# Side-chain swaps in a minibinder against bacterial dihydrofolate reductase

The starting design was an 85-residue, three-helix minibinder that lay with its third helix against bacterial dihydrofolate reductase.

Target: MKIVIIVAVAQNGVIGRTNGEMPWHVKEDFQHFKQTTLGHPIIMGRKTFESLGKPLKGRKNIIVTRNENYKVEYDDVKIFLSLDEAIEYCRSKGEGKIFITGGGEIYRQAISLANEMIISYMKFDADGEVKFPEFSESDWKVISKEAREQFEIVTYERKN

Starting binder: SEEIERLRRQYIIDARNMIRRLERALANPEEYGVSDDDRELYEAAAETLRRILRILESGEDYSDEEYEMLFDAIDDIIIYLFRAQ

Predicted structure:
């Protein structure tokens, strides 16, 4: 099973704010996210899900939270108490590829678990308190770069 | 179809919630981090959602494919505005 981080990162490392609001809106990047994740499980933290406000159609939506009593009014959403449990659930269902879609705490945990990262590097700085975790370039090789007008998509594969 | 009718009812709720969220953000832009550029975007999104909501609430006999296009339009607005943290 391939575990894939997908994220958009400003030049200064910002991915979001602590209040859950996104500090930019780039149409081509949302289209990239939609097309890339369509048909695959997406795993996100509770705050990221609450920022969306509903599950995304065409994907299995999985929420990670430490709140044992957390419930949503959607039949097609799964909730787990840890990232490891969410990943193991997907593995047990025979999923070939899953996406980690945020937020910052979930990305921090996922860096050690992921096989790939698909990072949209924005061509601007953003104001925000939440940053993508640092990662060692020695652990990752670039397997593709795709230029766009406002950002560049870099795909990393874990070495070994 | 039965699944489309279930989704229609669910998307009505989702659209109403999203419209209220956009209206709250527009009324309190500093609290929600809404820039002047974002204000026009949020207003256009709310107007689009209101039009879709009226169609969904009407109960008119659209094809399953036509309803899927409306659901996709709602999801696109949500992903565009609120994806990421």
């Amino acid at each position: 099973m391939k575990i894939v981080i997908i994220v958009a990162v400003a030049q200064n490392g910002v991915i979001g704010r602590t209040n859950g609001e996104m500090p930019w809106h780039v149409k081509e990047d949302f289209q990239h996210f939609k097309q890339t994740t369509l048909g695959h499980p997406i795993i996100m933290g509770r705050k990221t899900f609450e920022s969306l406000g509903k599950p995304l159609k065409g994907r299995k939506n999985i929420i990670v939270t430490r709140n044992e009593n957390y419930k949503v009014e959607y039949d097609d959403v799964k909730i787990f108490l840890s990232l490891d449990e969410a990943i193991e659930y997907c593995r047990s269902k025979g999923e070939g590829k899953i996406f980690i879609t945020g937020g910052g705490e979930i990305y921090r945990q996922a860096i050690s678990l992921a096989n790939e990262m698909i990072i949209s590097y924005m061509k601007f700085d953003a104001d925000g308190e939440v940053k993508f975790p640092e990662f060692s370039e020695s652990d990752w090789k670039v397997i593709s770069k795709e230029a766009r007008e406002q950002f560049e998509i870099v795909t990393y594969e874990r070495k070994n | 179809s039965e699944e489309i009718e279930r989704l229609r009812r669910q998307y009505i709720i989702d659209a109403r919630n999203m419209i209220r969220r956009l209206e709250r953000a527009l009324a309190n832009p500093e609290e929600y981090g809404v820039s002047d550029d974002d204000r026009e975007l949020y207003e256009a999104a709310a107007e689009t959602l209101r039009r879709i909501l009226r169609i969904l609430e009407s109960g008119e006999d659209y094809s399953d494919e036509e309803y899927e296009m409306l659901f996709d339009a709602i999801d696109d607005i949500i992903i565009y505005l609120f994806r990421a943290q």

On helix 3, binder Ile78, Ile79 and Tyr80 covered a hydrophobic patch that included target Phe30, Phe33, Leu52 and Leu56. Nearby, binder Glu68, Asp72, Asp75 and Asp76 paired with target lysines, while Arg83 in the binder's tail reached target Asp29. Helices 1 and 2 added flanking contacts. Every structure and binding outcome here was computed, not measured.

## D14N

Versus the starting design, D14N was predicted to bind worse. Binder Asp14, on helix 1, had rested against target Lys54 and hydrogen-bonded to target Tyr74. The variant could not be placed reliably, but since asparagine keeps the shape and drops the charge, lost attraction to the lysine is a plausible cause.

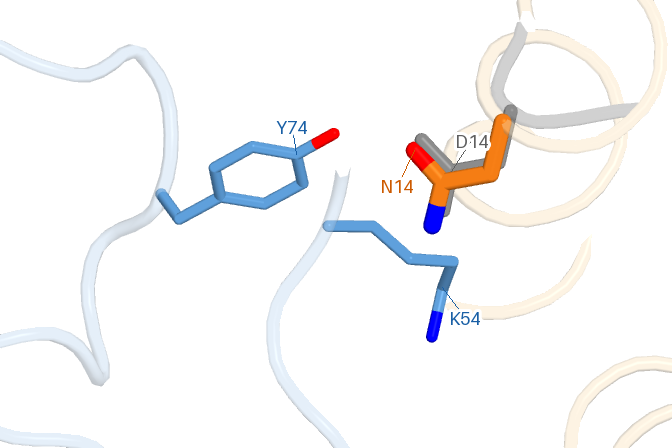
D14N laid onto the earlier pose near target Lys54 and Tyr74, with the old side chain gray, the new one orange and target residues blue. In every panel, a dashed line is a polar contact in that particular model; the text counts only contacts that most of the models share.

## A25L and D38Q

With A25L and D38Q, the binder ranked far above the incumbent in predicted binding, and both swaps were kept. Position 25, on helix 1, made no consistent target contact as either residue. On helix 2, Asp38 had grazed target His25, and the longer, neutral Gln38 also brushed target Glu21. Elsewhere, binder Gln85 gained hydrogen bonds to the backbone of target Ala8 and Gly20. Removing a negative charge near Glu21 may have helped, but the faint local contacts do not explain so large a gain, and neither swap was tested alone.

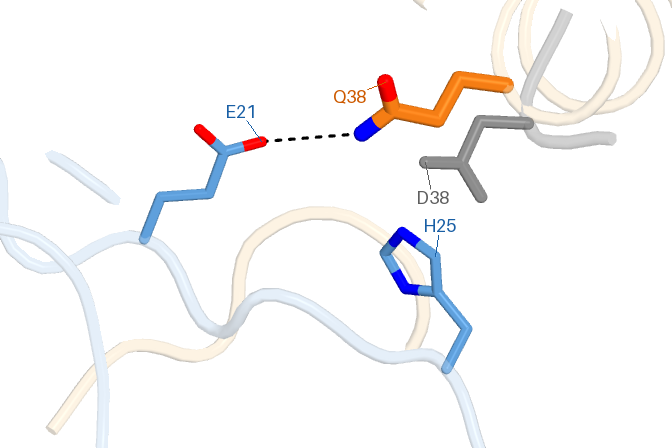
D38Q beside target Glu21 and His25.

## Q10I and D76I

Q10I with D76I sharply lowered the predicted affinity. Binder Gln10, on helix 1, had touched target Tyr74, while Asp76, on helix 3, had lain against target Phe30 and formed a salt bridge with Lys34. No dependable pose emerged. Isoleucine cannot replace that charge pair, although either swap could have contributed.

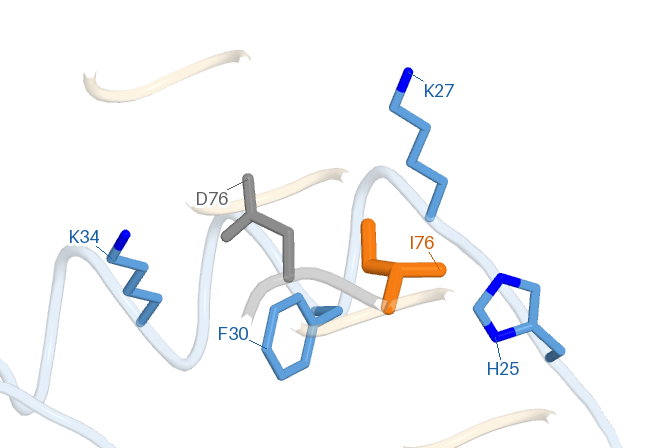
D76I among target His25, Lys27, Phe30 and Lys34.

## R83M

Once the binder acquired R83M, the modelled complex was far less stable. Arg83 in the tail had contacted target Met22 and Phe33 and paired with Asp29. Methionine kept Phe33 and reached target Leu52 but lost the salt bridge, and binder Gln85 lost its bonds to target Ile15 and Gly20. The charge pair probably helped position the whole tail.

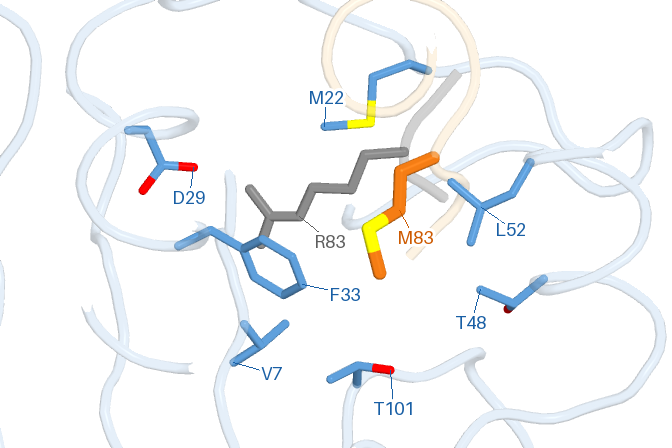
R83M with target Met22, Asp29, Phe33 and Leu52.

## A84E

The A84E variant was expected to bind far less tightly than the incumbent. Binder Ala84 had fitted against target Gly20 and Thr48. Glutamate kept the Gly20 contact and hydrogen-bonded to Thr48, but binder Arg83 lost target Met22, and Gln85 again lost its bonds to Ile15 and Gly20. One new hydrogen bond apparently could not pay for crowding a charged side chain into this space.

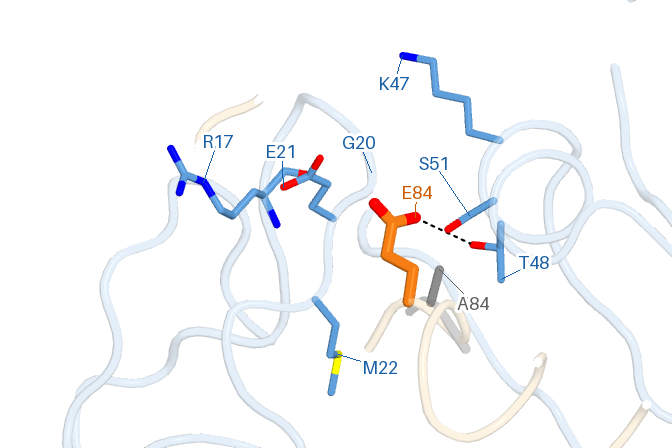
A84E near target Gly20, Met22 and Thr48.

## I78N

Versus the incumbent, I78N was predicted to bind better, and it was carried forward. Ile78, on helix 3, had leaned on target Leu52 and Lys54. Asparagine kept the lysine contact and hydrogen-bonded to the Leu52 backbone, suggesting that this edge of the hydrophobic patch suited a short amide.

Contacts shifted elsewhere too. Binder Arg21 and Leu25 engaged target Glu21, and binder Gly33 bonded to target Arg17, while binder Glu68 and Phe71 let go of target Lys57. Part of the gain may have come from this resettling.

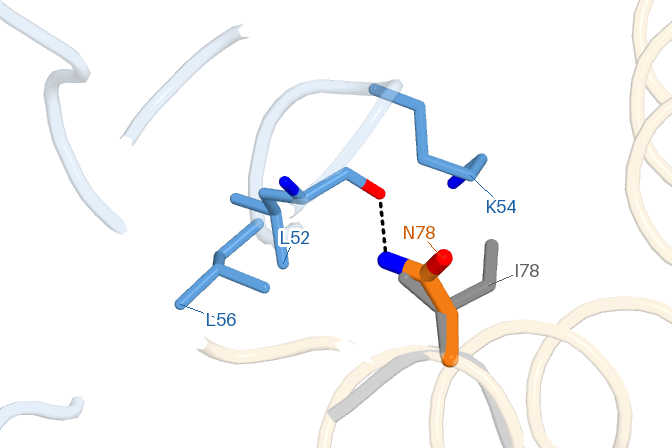
I78N beside target Leu52, Lys54 and Leu56.

## R83G

With R83G, the binder ranked far below the incumbent in predicted binding. Glycine gave up both the salt bridge to target Asp29 and the packing against Phe33, only skimming Met22 and Leu52. Binder Gln85 also lost its bond to target Ala8. As with methionine, the tail seemed to have lost an anchor, and glycine's flexibility may have added to the cost.

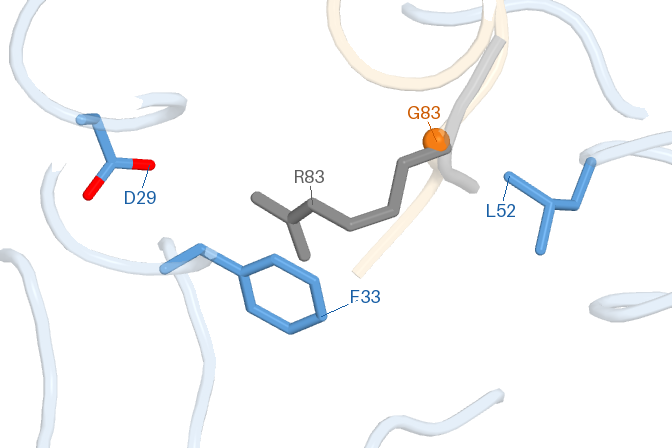
R83G with target Asp29, Phe33 and Leu52.

## Y11D and Q85V

Y11D with Q85V greatly reduced the computed affinity. On helix 1, Tyr11 had only grazed target Lys54 and Lys57, whereas Asp11 formed a salt bridge with Lys57. At the binder's tip, Gln85 had hydrogen-bonded to the backbone of target Ala8 and Ile15, whereas valine merely rested against Ile15 and Gly16. Losing those bonds may have outweighed the new charge pair, though the swaps were not separated.

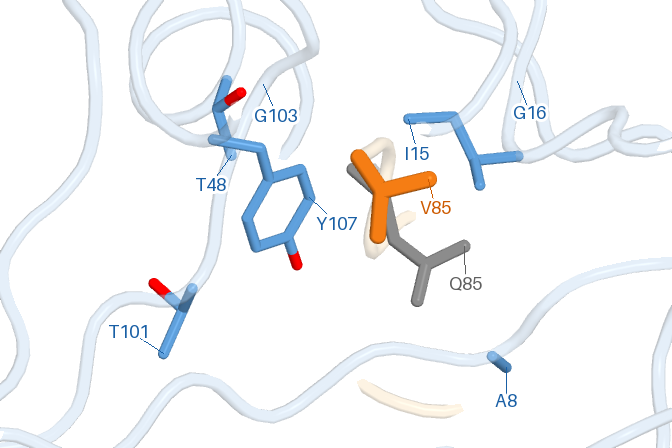
Q85V near target Ala8, Ile15 and Gly16.

## D76E and F82I

After D76E and F82I, both on helix 3, the modelled complex was far less stable. The binder adopted a different pose, in which Glu76 met target His25 and Lys27 instead of Phe30 and Lys34. Binder Phe82 had lightly touched target Ser51 and Leu52, and Ile82 sat against Gly53. Keeping the negative charge at position 76 did not preserve its salt bridge here, but either swap might have moved the binder.

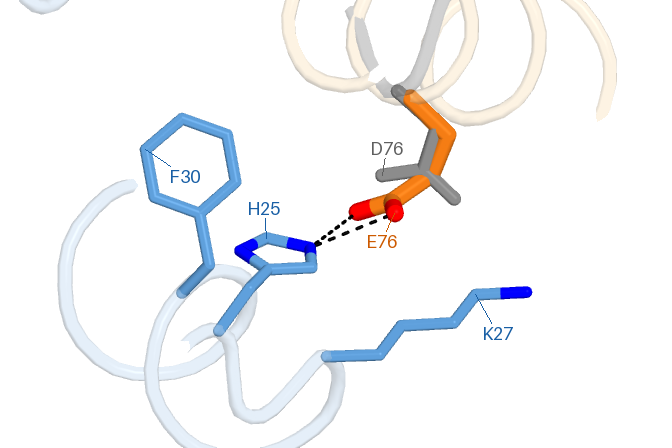
D76E near target His25, Lys27 and Phe30, with the old binder laid onto the new pose.

## N78E

The N78E variant was expected to bind far less tightly, and it had no reliable pose. Binder Asn78 had hydrogen-bonded to the backbone of target Leu52. Glutamate is longer and cannot donate a hydrogen bond, which may have mattered more than any attraction to target Lys54.

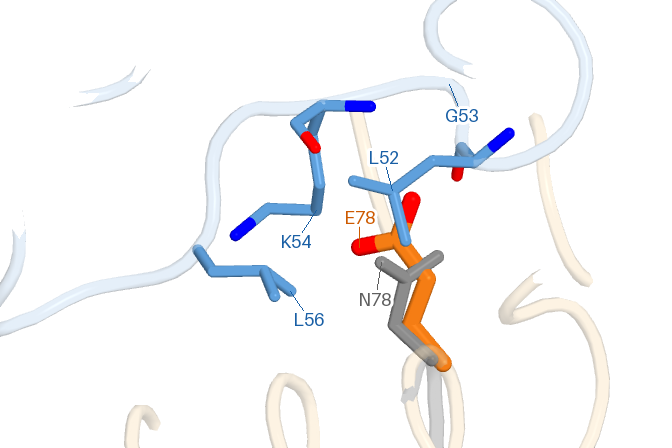
N78E laid onto the earlier pose beside target Leu52, Gly53, Lys54 and Leu56.

## Y42A and N78K

Y42A with N78K was predicted to bind far worse than the incumbent. Binder Tyr42, on helix 2, had both packed against and hydrogen-bonded to target His25, which alanine is probably too short to reach. Lysine at position 78 replaced the amide that bonded to target Leu52 and would put a positive charge beside target Lys54. Either could explain why no convincing pose was found.

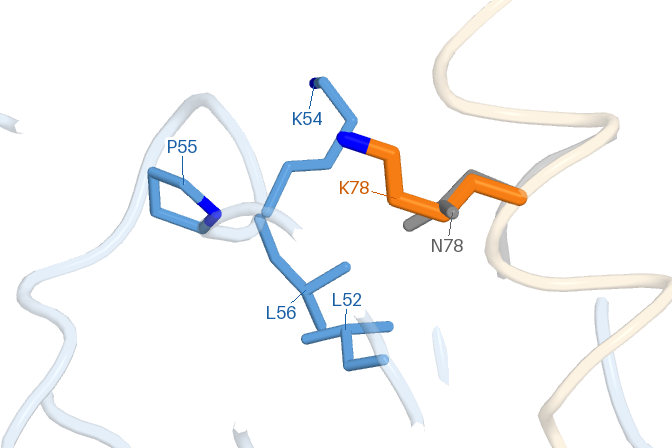
N78K laid onto the earlier pose near target Leu52, Lys54, Pro55 and Leu56.

## Y32F and Q85H

With Y32F and Q85H, the binder ranked below the incumbent in predicted binding. Binder position 32, in a loop, bonded to target Arg17 through its backbone, and that bond survived removal of the hydroxyl. His85 lay against target Val7, Ala8 and Ile15 but lacked glutamine's hydrogen bonds to the target backbone. That loss is a plausible cause, although binder Gly33 also lost its bond to Arg17.

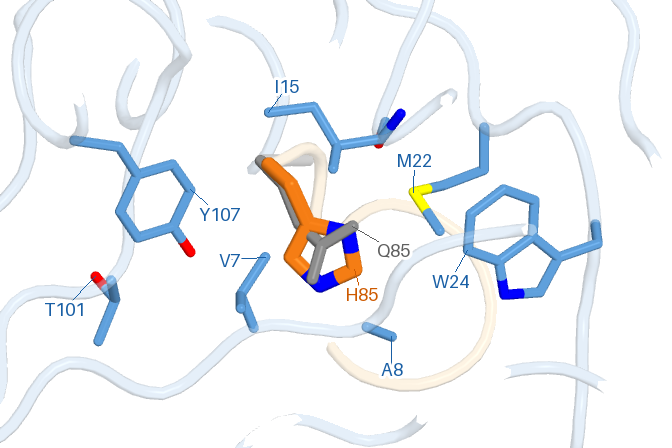
Q85H among target Val7, Ala8 and Ile15.

## D72E and D76Q

D72E with D76Q lowered the predicted affinity a great deal and left the pose uncertain. On helix 3, Asp72 had paired with target Lys57 and Asp76 with target Lys34. Both swaps lengthened the side chain and the second also removed a charge, so either pairing could have suffered.

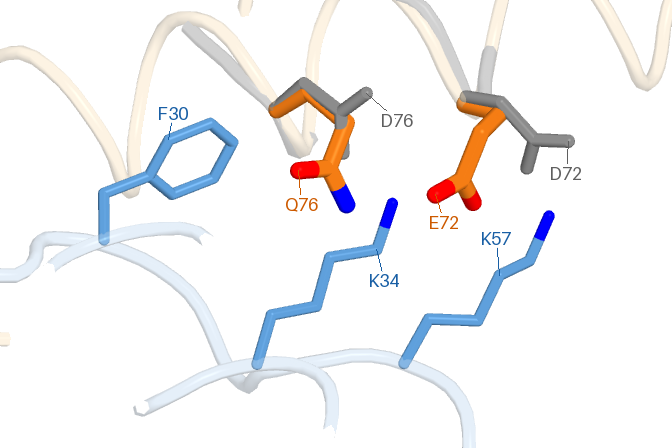
D76Q and D72E laid onto the earlier pose by target Phe30, Lys34 and Lys57.

## Y42L

With Y42L alone, the modelled complex was far less stable, and the binder could not be placed with confidence. Leucine is hydrophobic but has neither the ring nor the hydroxyl that Tyr42 had offered target His25. This suggested that the helix 2 contact needed more than nonpolar bulk.

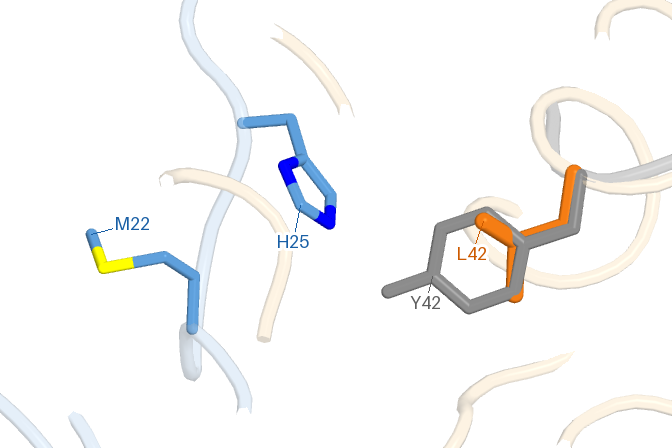
Y42L laid onto the earlier pose beside target Met22 and His25.

## D76L

Taken alone, D76L was expected to weaken binding greatly, and it gave no trustworthy pose. Leucine might have suited target Phe30, but it could not reproduce Asp76's salt bridge to Lys34. Every variant that replaced this aspartate fared far worse, consistent with a need for a short acidic side chain.

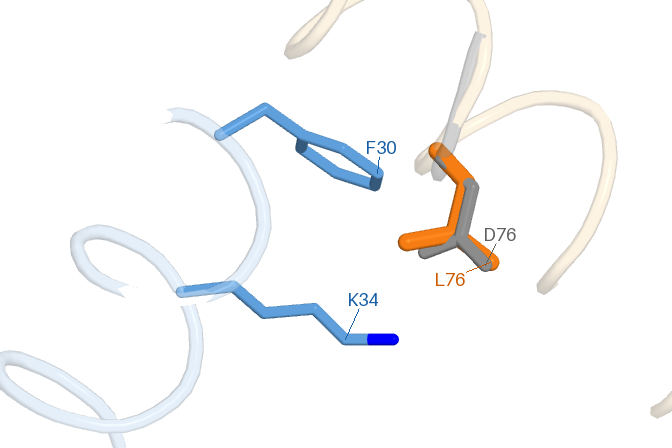
D76L laid onto the earlier pose by target Phe30 and Lys34.

## N78P

Versus the incumbent, N78P was predicted to bind far worse, with no settled pose. Proline removed the amide that had bonded to target Leu52. It also lacks a backbone NH, so it probably distorted helix 3 in the middle of the interface.

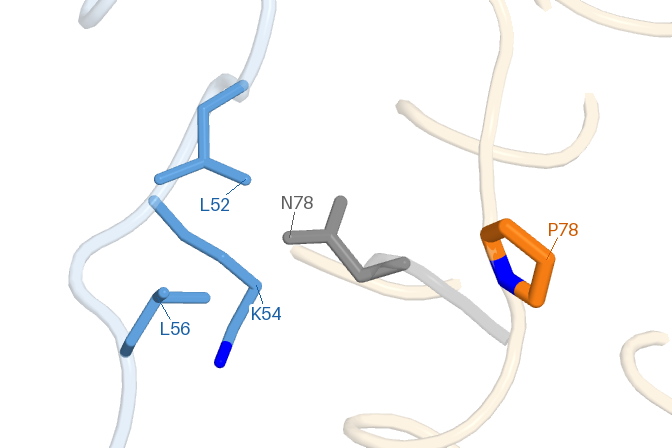
N78P laid onto the earlier pose near target Leu52, Lys54 and Leu56.

## A84P

With A84P, the binder ranked above the incumbent in predicted binding, and the swap was kept. By this stage, binder Ala84 made only glancing contacts, including target Gly20, Thr48 and Thr101. Proline nestled against target Phe33, Leu52 and Thr101, while binder Gln85 gained a backbone-to-backbone hydrogen bond with Thr101 and contact with target Tyr107. Outside the helix, the rigid, nonpolar ring probably filled space and steadied the tail.

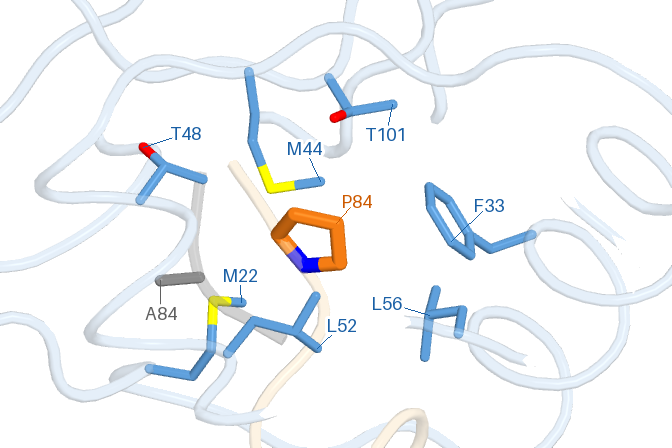
A84P among target Phe33, Leu52 and Thr101.

## I79R and P84I

I79R with P84I steeply lowered the computed affinity, and no reliable pose remained. Binder Ile79, on helix 3, had sat among target Phe30, Phe33, Lys34 and Leu56, where arginine would bring a positive charge into a largely nonpolar site. Isoleucine at position 84 gave up the ring that had fitted against Phe33, Leu52 and Thr101. Their separate costs are unknown.

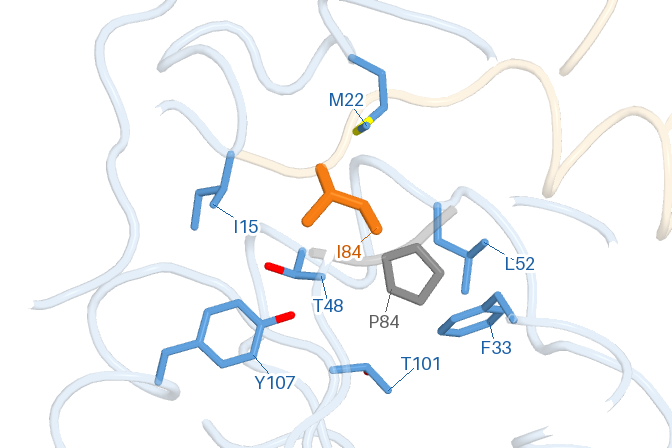
P84I laid onto the earlier pose near target Phe33, Leu52 and Thr101.

## The design with A25L, D38Q, I78N and A84P

The best design carried these four swaps and was predicted to bind far better than the start, with a confidently modelled interface. In it, binder Leu25 touched target Glu21, and binder Gln38 hydrogen-bonded to target His25 and the Met22 backbone.

Final binder: SEEIERLRRQYIIDARNMIRRLERLLANPEEYGVSDDQRELYEAAAETLRRILRILESGEDYSDEEYEMLFDAIDDINIYLFRPQ

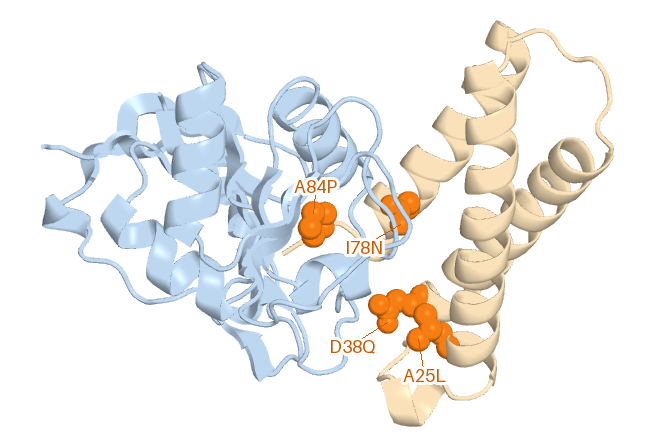
The final complex, with the target pale blue, the binder pale orange and side chains that differ from the start as orange spheres.

## What this target wants from a binder

The predictions favored a hydrophobic center on helix 3, with binder Ile79 and Tyr80 around target Phe30, bordered by closely matched polar groups. These included a short acid at position 76 for target Lys34 and a short amide at 78 for the target's Leu52 backbone. In the tail, they favored arginine at 83 for target Asp29, proline at 84 for nonpolar packing, and probably glutamine at 85 for hydrogen bonds to the target backbone. On the flanks, they favored binder Asp14 by target Lys54, Tyr42 on target His25, and Leu25 with Gln38 as a pair.

They disfavored trading salt bridges or hydrogen bonds for nonpolar bulk, placing charge at binder positions 78 or 84 (and possibly 79), and putting proline at 78 within the binding helix.